Substitutions in a nanobody designed against a CENP-V/GFA domain-containing protein

The target is a CENP-V/GFA domain-containing protein from Pseudomonadota.

Target sequence: MSTTNEYRGRCLCGAVSLTVKADNHDVGACHCNMCQTWGGGPLLALESVKEVKIDGEGEVTVFQSSDWAERGFCRQCGTHLFYRLRDGNHYAVPVGLVDRGEPWNFTAQIFIDEKPAFYDFANQTKNMTGQEVFEAFTGKA

Starting nanobody, numbered sequentially along the chain: QVQLQESGGGLVQAGGSLRLSCAVSGINFSFFDMYWYRQAPGKQRELVAIIKDDGGTKYADSAKGRFTISRDNTKNTVYLQMDNLKPEDTAVYYCNARVFFFGYWGQGTQVTVSS

Folding the sequences together gives this model.
Amino acid sequence: MSTTNEYRGRCLCGAVSLTVKADNHDVGACHCNMCQTWGGGPLLALESVKEVKIDGEGEVTVFQSSDWAERGFCRQCGTHLFYRLRDGNHYAVPVGLVDRGEPWNFTAQIFIDEKPAFYDFANQTKNMTGQEVFEAFTGKA
Amino acid sequence: QVQLQESGGGLVQAGGSLRLSCAVSGINFSFFDMYWYRQAPGKQRELVAIIKDDGGTKYADSAKGRFTISRDNTKNTVYLQMDNLKPEDTAVYYCNARVFFFGYWGQGTQVTVSS
Repeated sequence: MSTTNEYRGRCLCGAVSLTVKADNHDVGACHCNMCQTWGGGPLLALESVKEVKIDGEGEVTVFQSSDWAERGFCRQCGTHLFYRLRDGNHYAVPVGLVDRGEPWNFTAQIFIDEKPAFYDFANQTKNMTGQEVFEAFTGKA
Repeated sequence: QVQLQESGGGLVQAGGSLRLSCAVSGINFSFFDMYWYRQAPGKQRELVAIIKDDGGTKYADSAKGRFTISRDNTKNTVYLQMDNLKPEDTAVYYCNARVFFFGYWGQGTQVTVSS
């Protein structure tokens, strides 16, 4: 079993293709209001993306969604391709973009305090509120 | 800024032991799961052990029974105790701190096991 895995995906219309390298098969969900607005539900994404190579980059629209982050999508068909930090090194790639029956592990949910009440995942996961996420990265309570 | 600093590597004879440490600053360590990976020359990086923020552990088959991961949240440090070392354990060992898609890597420490 390889500790670095390579996955391929393309947008619905085929104009953009991604090659994604990740160090494991872990998937997490983000329930924040922005993810809900962007995709109509929680963002289910790969957690350990090491590298993203994009073919057809000229067809990608990038929207700066906050001071720290951008969201990329295909300008032709609207397929959501990634959320990334503006530091250039942290990607969240929607798992559905690259999944073809891989043995994914659903391990974490963040912004659980912003999750709509009408759904729950049955999986056992590490859950964090938005405040806990903020505290993890600032080192402050 | 986030810093992960591995230490404790070196040269050891087969059958010997080493204890690796990874000191972490710039994040709230207690929220992070901590990972040890290793990479031998010409090989892909592989998972060795995980310790979750709640203390739960998992081990790769190659590490079970010989390696022990632990953490000290008061010192912001994760450890890998490696016993009964074999030449096959020769690699650069990396620590990794992870929450959701956020991941931070150390620079690695070399472990060399001589026969």

All structures and binding effects described here come from computation, not from measurement.

Round 1. Changing binder Gly103 to Ser, in CDR3, leaves predicted affinity about the same. Both residues hydrogen-bond to target His90 through their backbone, an interaction that needs no particular side chain. The starting design remains the best so far.

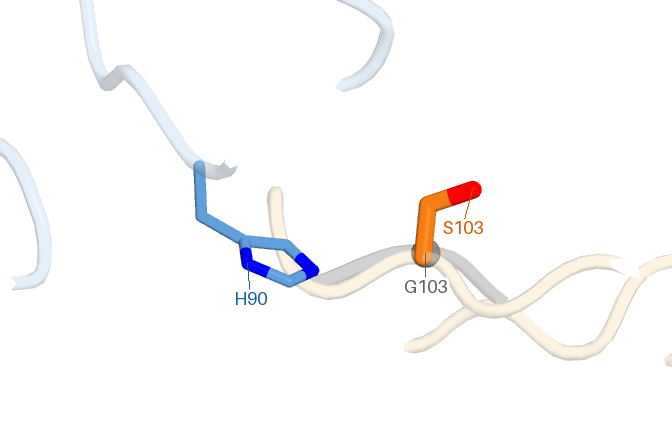
Gly103 to Ser beside target His90, with the old side chain in gray, the new one in orange and target residues in blue. The close-ups each come from a single predicted structure, whose polar contacts are dashed; the text goes by what most predictions agree on, which may be fewer bonds.

Round 2. Substituting binder Tyr104 to His, also in CDR3, has no clear effect on predicted affinity. The tyrosine rests against target Phe137. The histidine cannot be placed reliably, so the contacts offer no explanation, and Tyr104 stays.

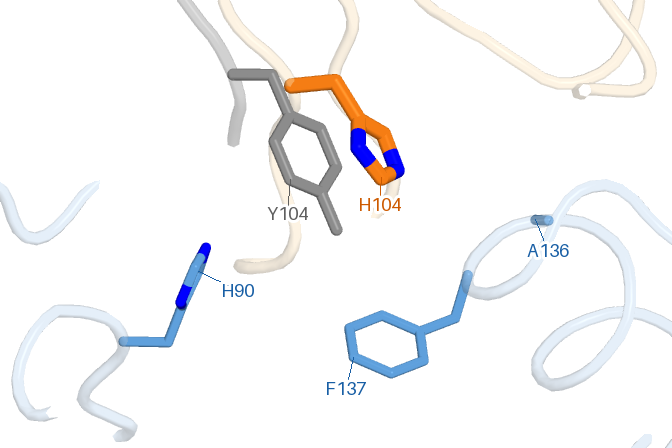
Tyr104 to His, with target His90, Ala136 and Phe137.

Round 3. Binder Val99 to Leu, in CDR3, is predicted to stabilize the complex. Both side chains lie against target Met128 and Phe137. With the partners unchanged, the longer leucine may simply fill the space beside these hydrophobic residues better. The Leu99 variant becomes the best design so far.

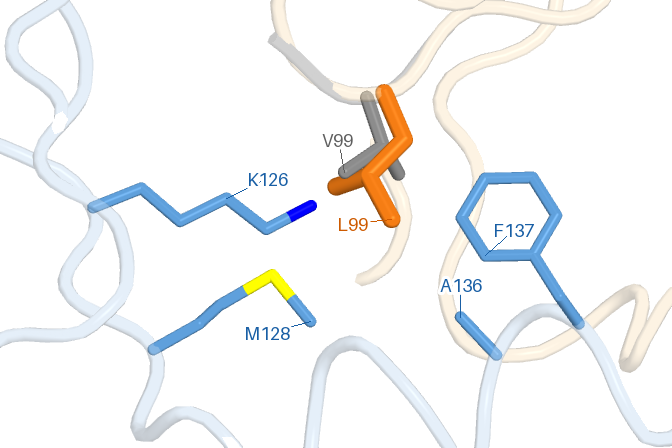
Val99 to Leu, with target Lys126, Met128, Ala136 and Phe137.

Round 4. With binder Phe100 to Leu, in CDR3, predicted affinity is lower. The phenyl ring covers target Gly28, Ala29, Glu47 and Ile110. Leucine keeps Glu47 and Ile110 and reaches Ala108, but leaves Gly28 and Ala29, while binder Tyr104 loses target Phe137. A flat ring probably suits the shallow surface of these small strand residues better, and Phe100 is retained.

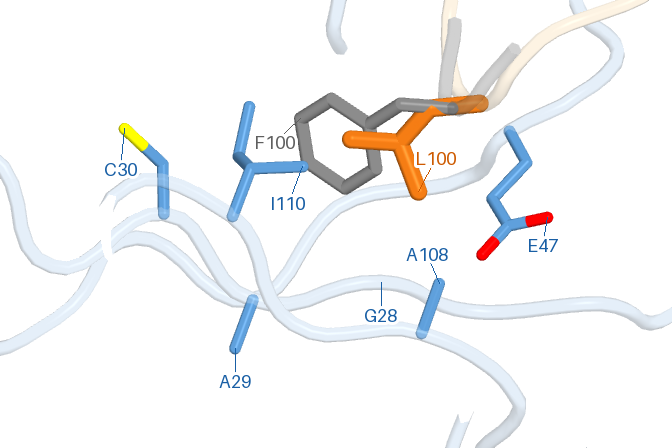
Phe100 to Leu, with target Gly28, Ala29, Cys30, Glu47, Ala108 and Ile110.

Round 5. Binder Tyr104 to His, now alongside Leu99, is predicted to destabilize the complex. In this background the tyrosine contacts both His90 and Phe137 of the target, whereas histidine only grazes Phe137. A new contact and hydrogen bond between binder Tyr37 and target Asp23 apparently do not make up for the lost aromatic packing. The substitution is dropped.

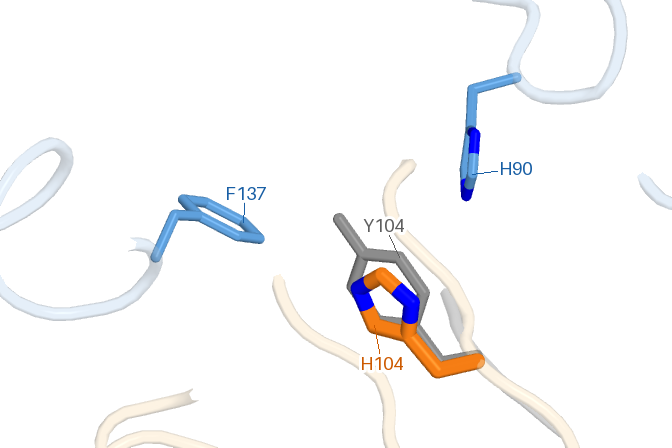
Tyr104 to His, with target His90 and Phe137.

Round 6. Predicted affinity is lower for binder Leu99 to Ile. Leucine sits against target Met128 and Phe137, but the position of isoleucine is uncertain. Like the original valine, it branches close to the backbone, which may be a poorer shape for this site. Leu99 is kept.

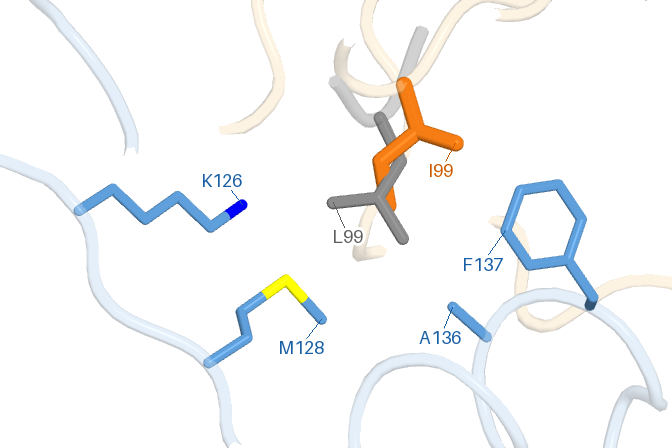
Leu99 to Ile, with target Lys126, Met128, Ala136 and Phe137.

Round 7. Binder Gly103 to Gln makes little difference to predicted affinity. The backbone hydrogen bond to target His90 persists, and the glutamine adds one to the backbone of target Val49. The added bond may be worth little more than those the amide would make with water. Gly103 stays.

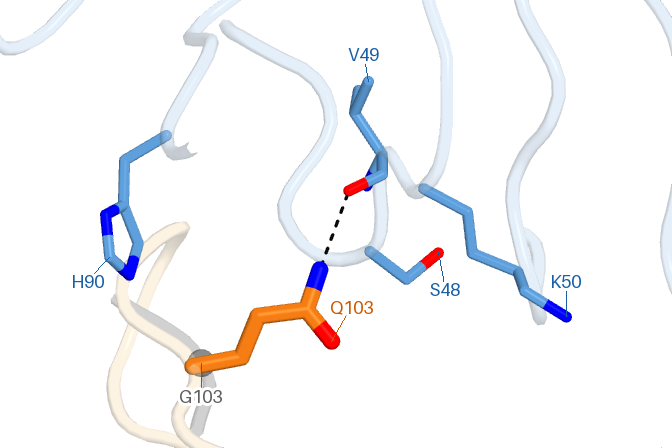
Gly103 to Gln, with target Ser48, Val49, Lys50 and His90.

Round 8. For binder Phe31 to Tyr, in CDR1, predicted affinity is higher. The residue keeps its backbone hydrogen bond to target Lys126 and its packing against Met128, Glu132, Glu135 and Ala136. It also gains a hydrogen bond to Glu135. The likely benefit is a hydroxyl that pairs with this acidic helix residue without disturbing the ring. Tyr31 joins Leu99 in the best design so far.

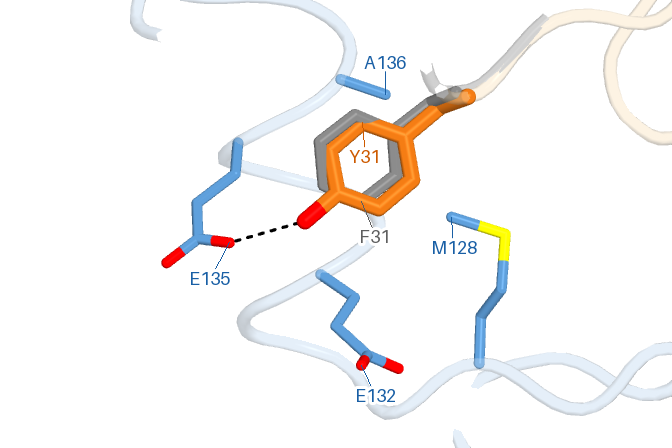
Phe31 to Tyr, with target Met128, Glu132, Glu135 and Ala136.

Round 9. Binder Asn28 to Asp, in CDR1, is predicted to destabilize the complex severely. The packing and backbone-to-backbone hydrogen bond with target Ala136 survive, but the bond to the backbone of Lys140 disappears. Binder Tyr31 also stops packing against target Glu135, although binder Tyr37 gains a hydrogen bond to target Asp23. Aspartate lacks the amide's hydrogen-bond donor and brings negative charge near an acidic helix; either could contribute. Asn28 is retained.

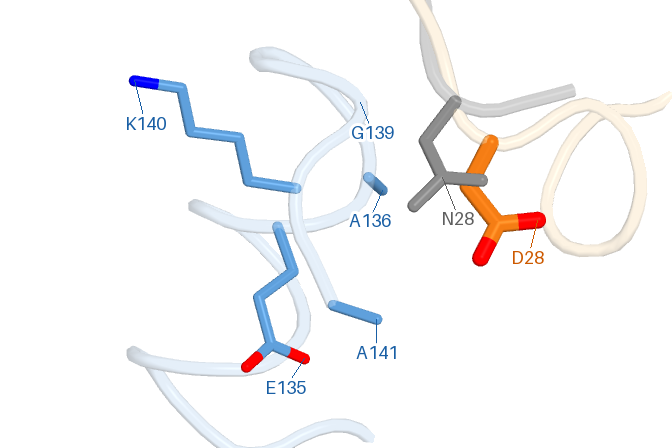
Asn28 to Asp, with target Glu135, Ala136, Gly139, Lys140 and Ala141.

Round 10. Predicted affinity is essentially unchanged by binder Gly26 to Gln, in CDR1. Glycine only brushes target Phe137, and glutamine makes similarly faint contact with Phe137 and Gly139. The position seems too peripheral to contribute much, and Gly26 stays.

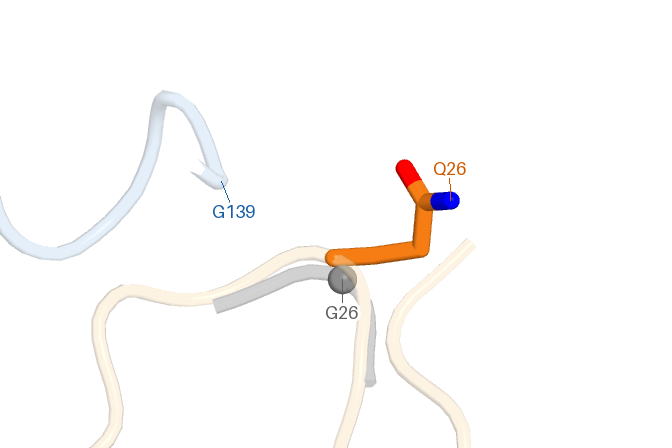
Gly26 to Gln, with target Gly139.

Round 11. Binder Phe32 to Trp, in CDR1, is predicted to stabilize the complex. Tryptophan preserves the packing against target Ala136 and Phe137 and adds a hydrogen bond to the Ala136 backbone, which the indole NH can donate and a phenyl ring cannot. Binder Asn28 gains a bond to the backbone of target Glu135, while binder Ile27 and Leu99 lose their packing on Phe137. Better anchoring of the target helix plausibly outweighs those losses. Trp32 is carried forward with Tyr31 and Leu99.

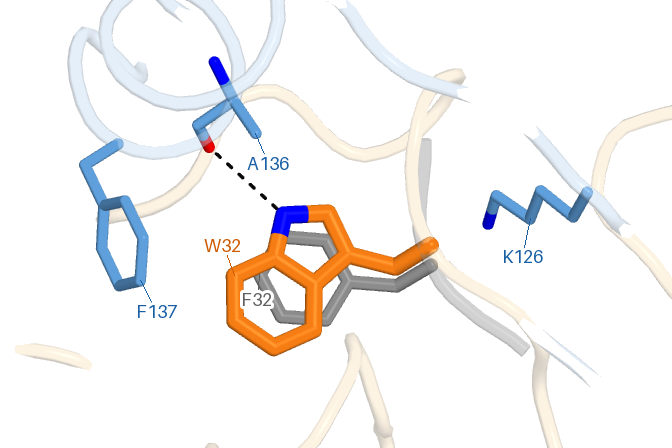
Phe32 to Trp, with target Lys126, Ala136 and Phe137.

Round 12. Changing binder Phe101 to Trp, in CDR3, leaves predicted affinity roughly level. Both rings contact target Glu47, Tyr83 and Ala92, but tryptophan exchanges Leu85, His90 and Tyr91 for Cys30, Leu43 and Ala45. Elsewhere, binder Phe100 gains target Ala108, binder Asp33 loses its salt bridge to target Lys126, and binder Asp53 and Ala60 lose some packing. The gains and losses appear to cancel, and Phe101 is kept.

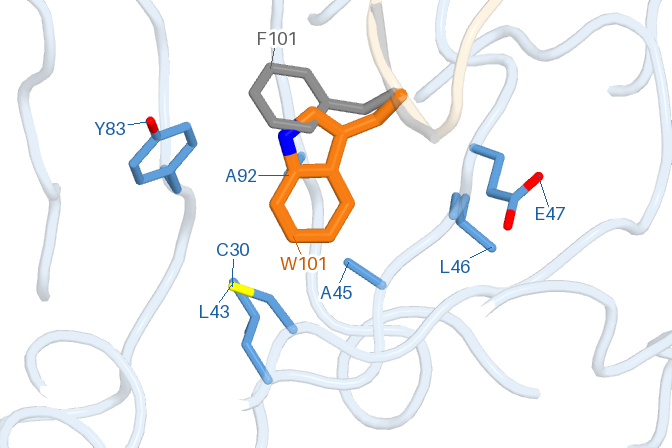
Phe101 to Trp, with target Cys30, Leu43, Ala45, Leu46, Glu47, Tyr83 and Ala92.

Round 13. Binder Asp53 to Tyr, in CDR2, produces no clear change in predicted affinity. Tyrosine still lies against target Lys126 but cannot form the aspartate's salt bridge, and binder Ala60 loses contact with target Met1. Either the salt bridge contributes little or the ring's packing on the lysine compensates. Asp53 stays.

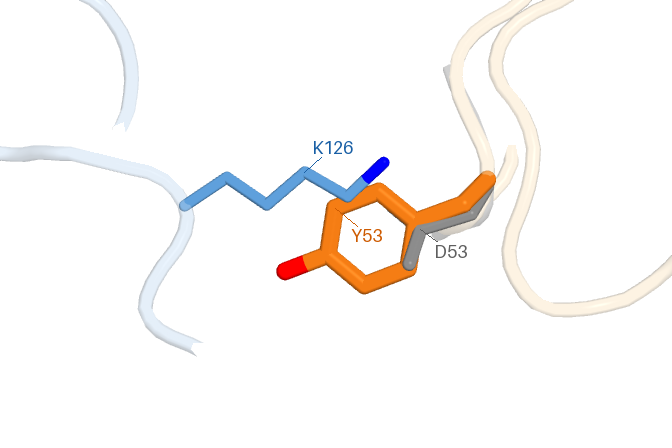
Asp53 to Tyr, with target Lys126.

Round 14. Predicted affinity is lower with binder Phe100 to Asn. Of the ring's target partners, Gly28, Ala29, Cys30, Glu47 and Ile110, asparagine retains only Ile110. Binder Phe101 moves onto target Gly28, Ala45 and Ile110 at the expense of Tyr83 and Leu85, and binder Asp53 loses its packing on target Lys126. Together with round 4, this suggests that the patch needs a broad nonpolar ring. Phe100 remains.

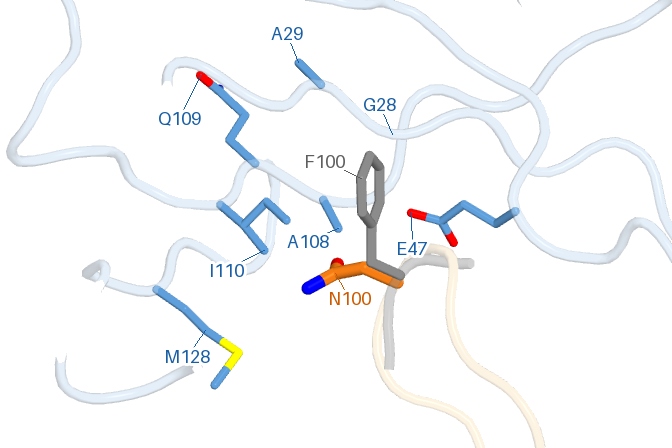
Phe100 to Asn, with target Gly28, Ala29, Glu47, Ala108, Gln109, Ile110 and Met128.

Round 15. With Tyr31 and Trp32 now in place, binder Tyr104 to His is predicted to destabilize the complex. Tyrosine packs against target His90, whereas histidine makes only marginal contact with His90 and Phe137. Binder Phe101 also loses target Leu85, and binder Ala60 loses target Met1. The smaller ring seems to cost most when tyrosine engages His90, as it does here and in round 5 but not in round 2. Tyr104 is kept.

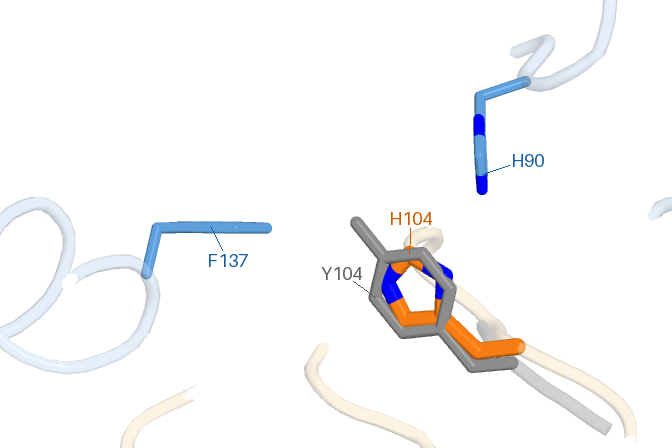
Tyr104 to His, with target His90 and Phe137.

Round 16. Binder Ile27 to Thr, in CDR1, gives a much lower predicted affinity. Isoleucine only skims target Ala136, Gly139 and Lys140. Threonine hydrogen-bonds to the Ala136 backbone, but the binder shifts on the target. Its Tyr37 gains a bond to target Asp23, its Asn28 loses both the Glu135 backbone bond and the Ala136 packing, and its Tyr31 no longer packs on Glu135. Ile27 may therefore matter mainly for holding CDR1 in shape, and it is retained.

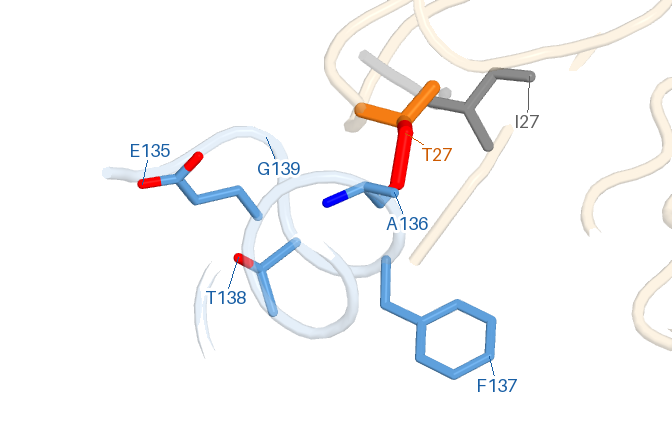
Ile27 to Thr, with target Glu135, Ala136, Phe137, Thr138 and Gly139.

Round 17. Binder Trp32 to Val is predicted to destabilize the complex strongly. The packing on target Ala136 and Phe137 and the hydrogen bond to the Ala136 backbone all disappear, with no lasting contact from valine. Binder Leu99 moves from target Met128 to Ala136 and Phe137, and binder Phe100 and Asp53 also shift their contacts. Valine is probably too short to reach the helix, and its neighbors do not compensate. Trp32 stays.

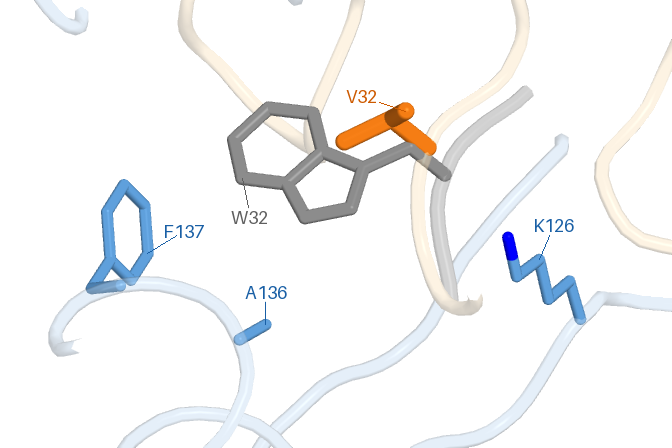
Trp32 to Val, with target Lys126, Ala136 and Phe137.

Round 18. Predicted affinity is about the same after binder Tyr59 to Glu, in CDR2. Neither residue maintains contact with the target, which probably explains why the added charge is tolerated. The substitution is not adopted.

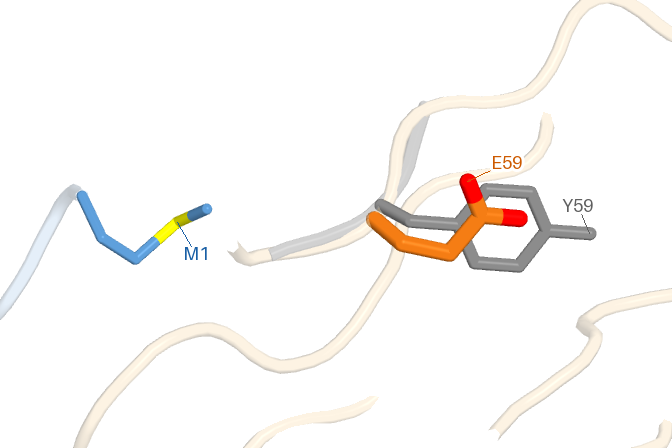
Tyr59 to Glu, with target Met1.

The best design overall is the one from round 11, combining Val99 to Leu, Phe31 to Tyr and Phe32 to Trp. Its predicted affinity is much higher than that of the starting design, and its interface is modelled with moderate confidence.

Final sequence: QVQLQESGGGLVQAGGSLRLSCAVSGINFSYWDMYWYRQAPGKQRELVAIIKDDGGTKYADSAKGRFTISRDNTKNTVYLQMDNLKPEDTAVYYCNARLFFFGYWGQGTQVTVSS

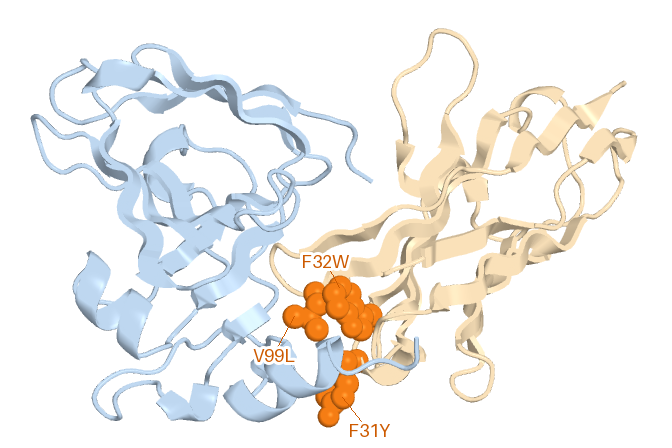
The whole final complex, with the target in pale blue, the binder in pale orange and the side chains that differ from the start as orange spheres.

The predictions favor a binder that holds two regions of this target. On the helix bearing Glu132, Glu135, Ala136 and Phe137, CDR1 does best with aromatic side chains that also donate hydrogen bonds: Tyr31 to Glu135 and Trp32 to the Ala136 backbone. These are supported by a neutral amide at binder position 28 and a hydrophobic isoleucine at 27.

On the target's strands, the predictions favor nonpolar and aromatic CDR3 residues. Binder Leu99 suits target Met128 better than valine or isoleucine does, Phe100 covers the patch around Gly28, Ala29 and Ile110, and Tyr104 rests on His90. Binder position 101 accepts either Phe or Trp beside target Tyr83 and Ala92. Binder Phe102, against target Leu85 and Phe137, is untested.

Binder positions 26, 53, 59 and 103 tolerate the substitutions tried, without gain. The changes to avoid are aspartate at 28, threonine at 27 and valine at 32, which carry the largest predicted penalties, followed by smaller side chains at 100 and 104.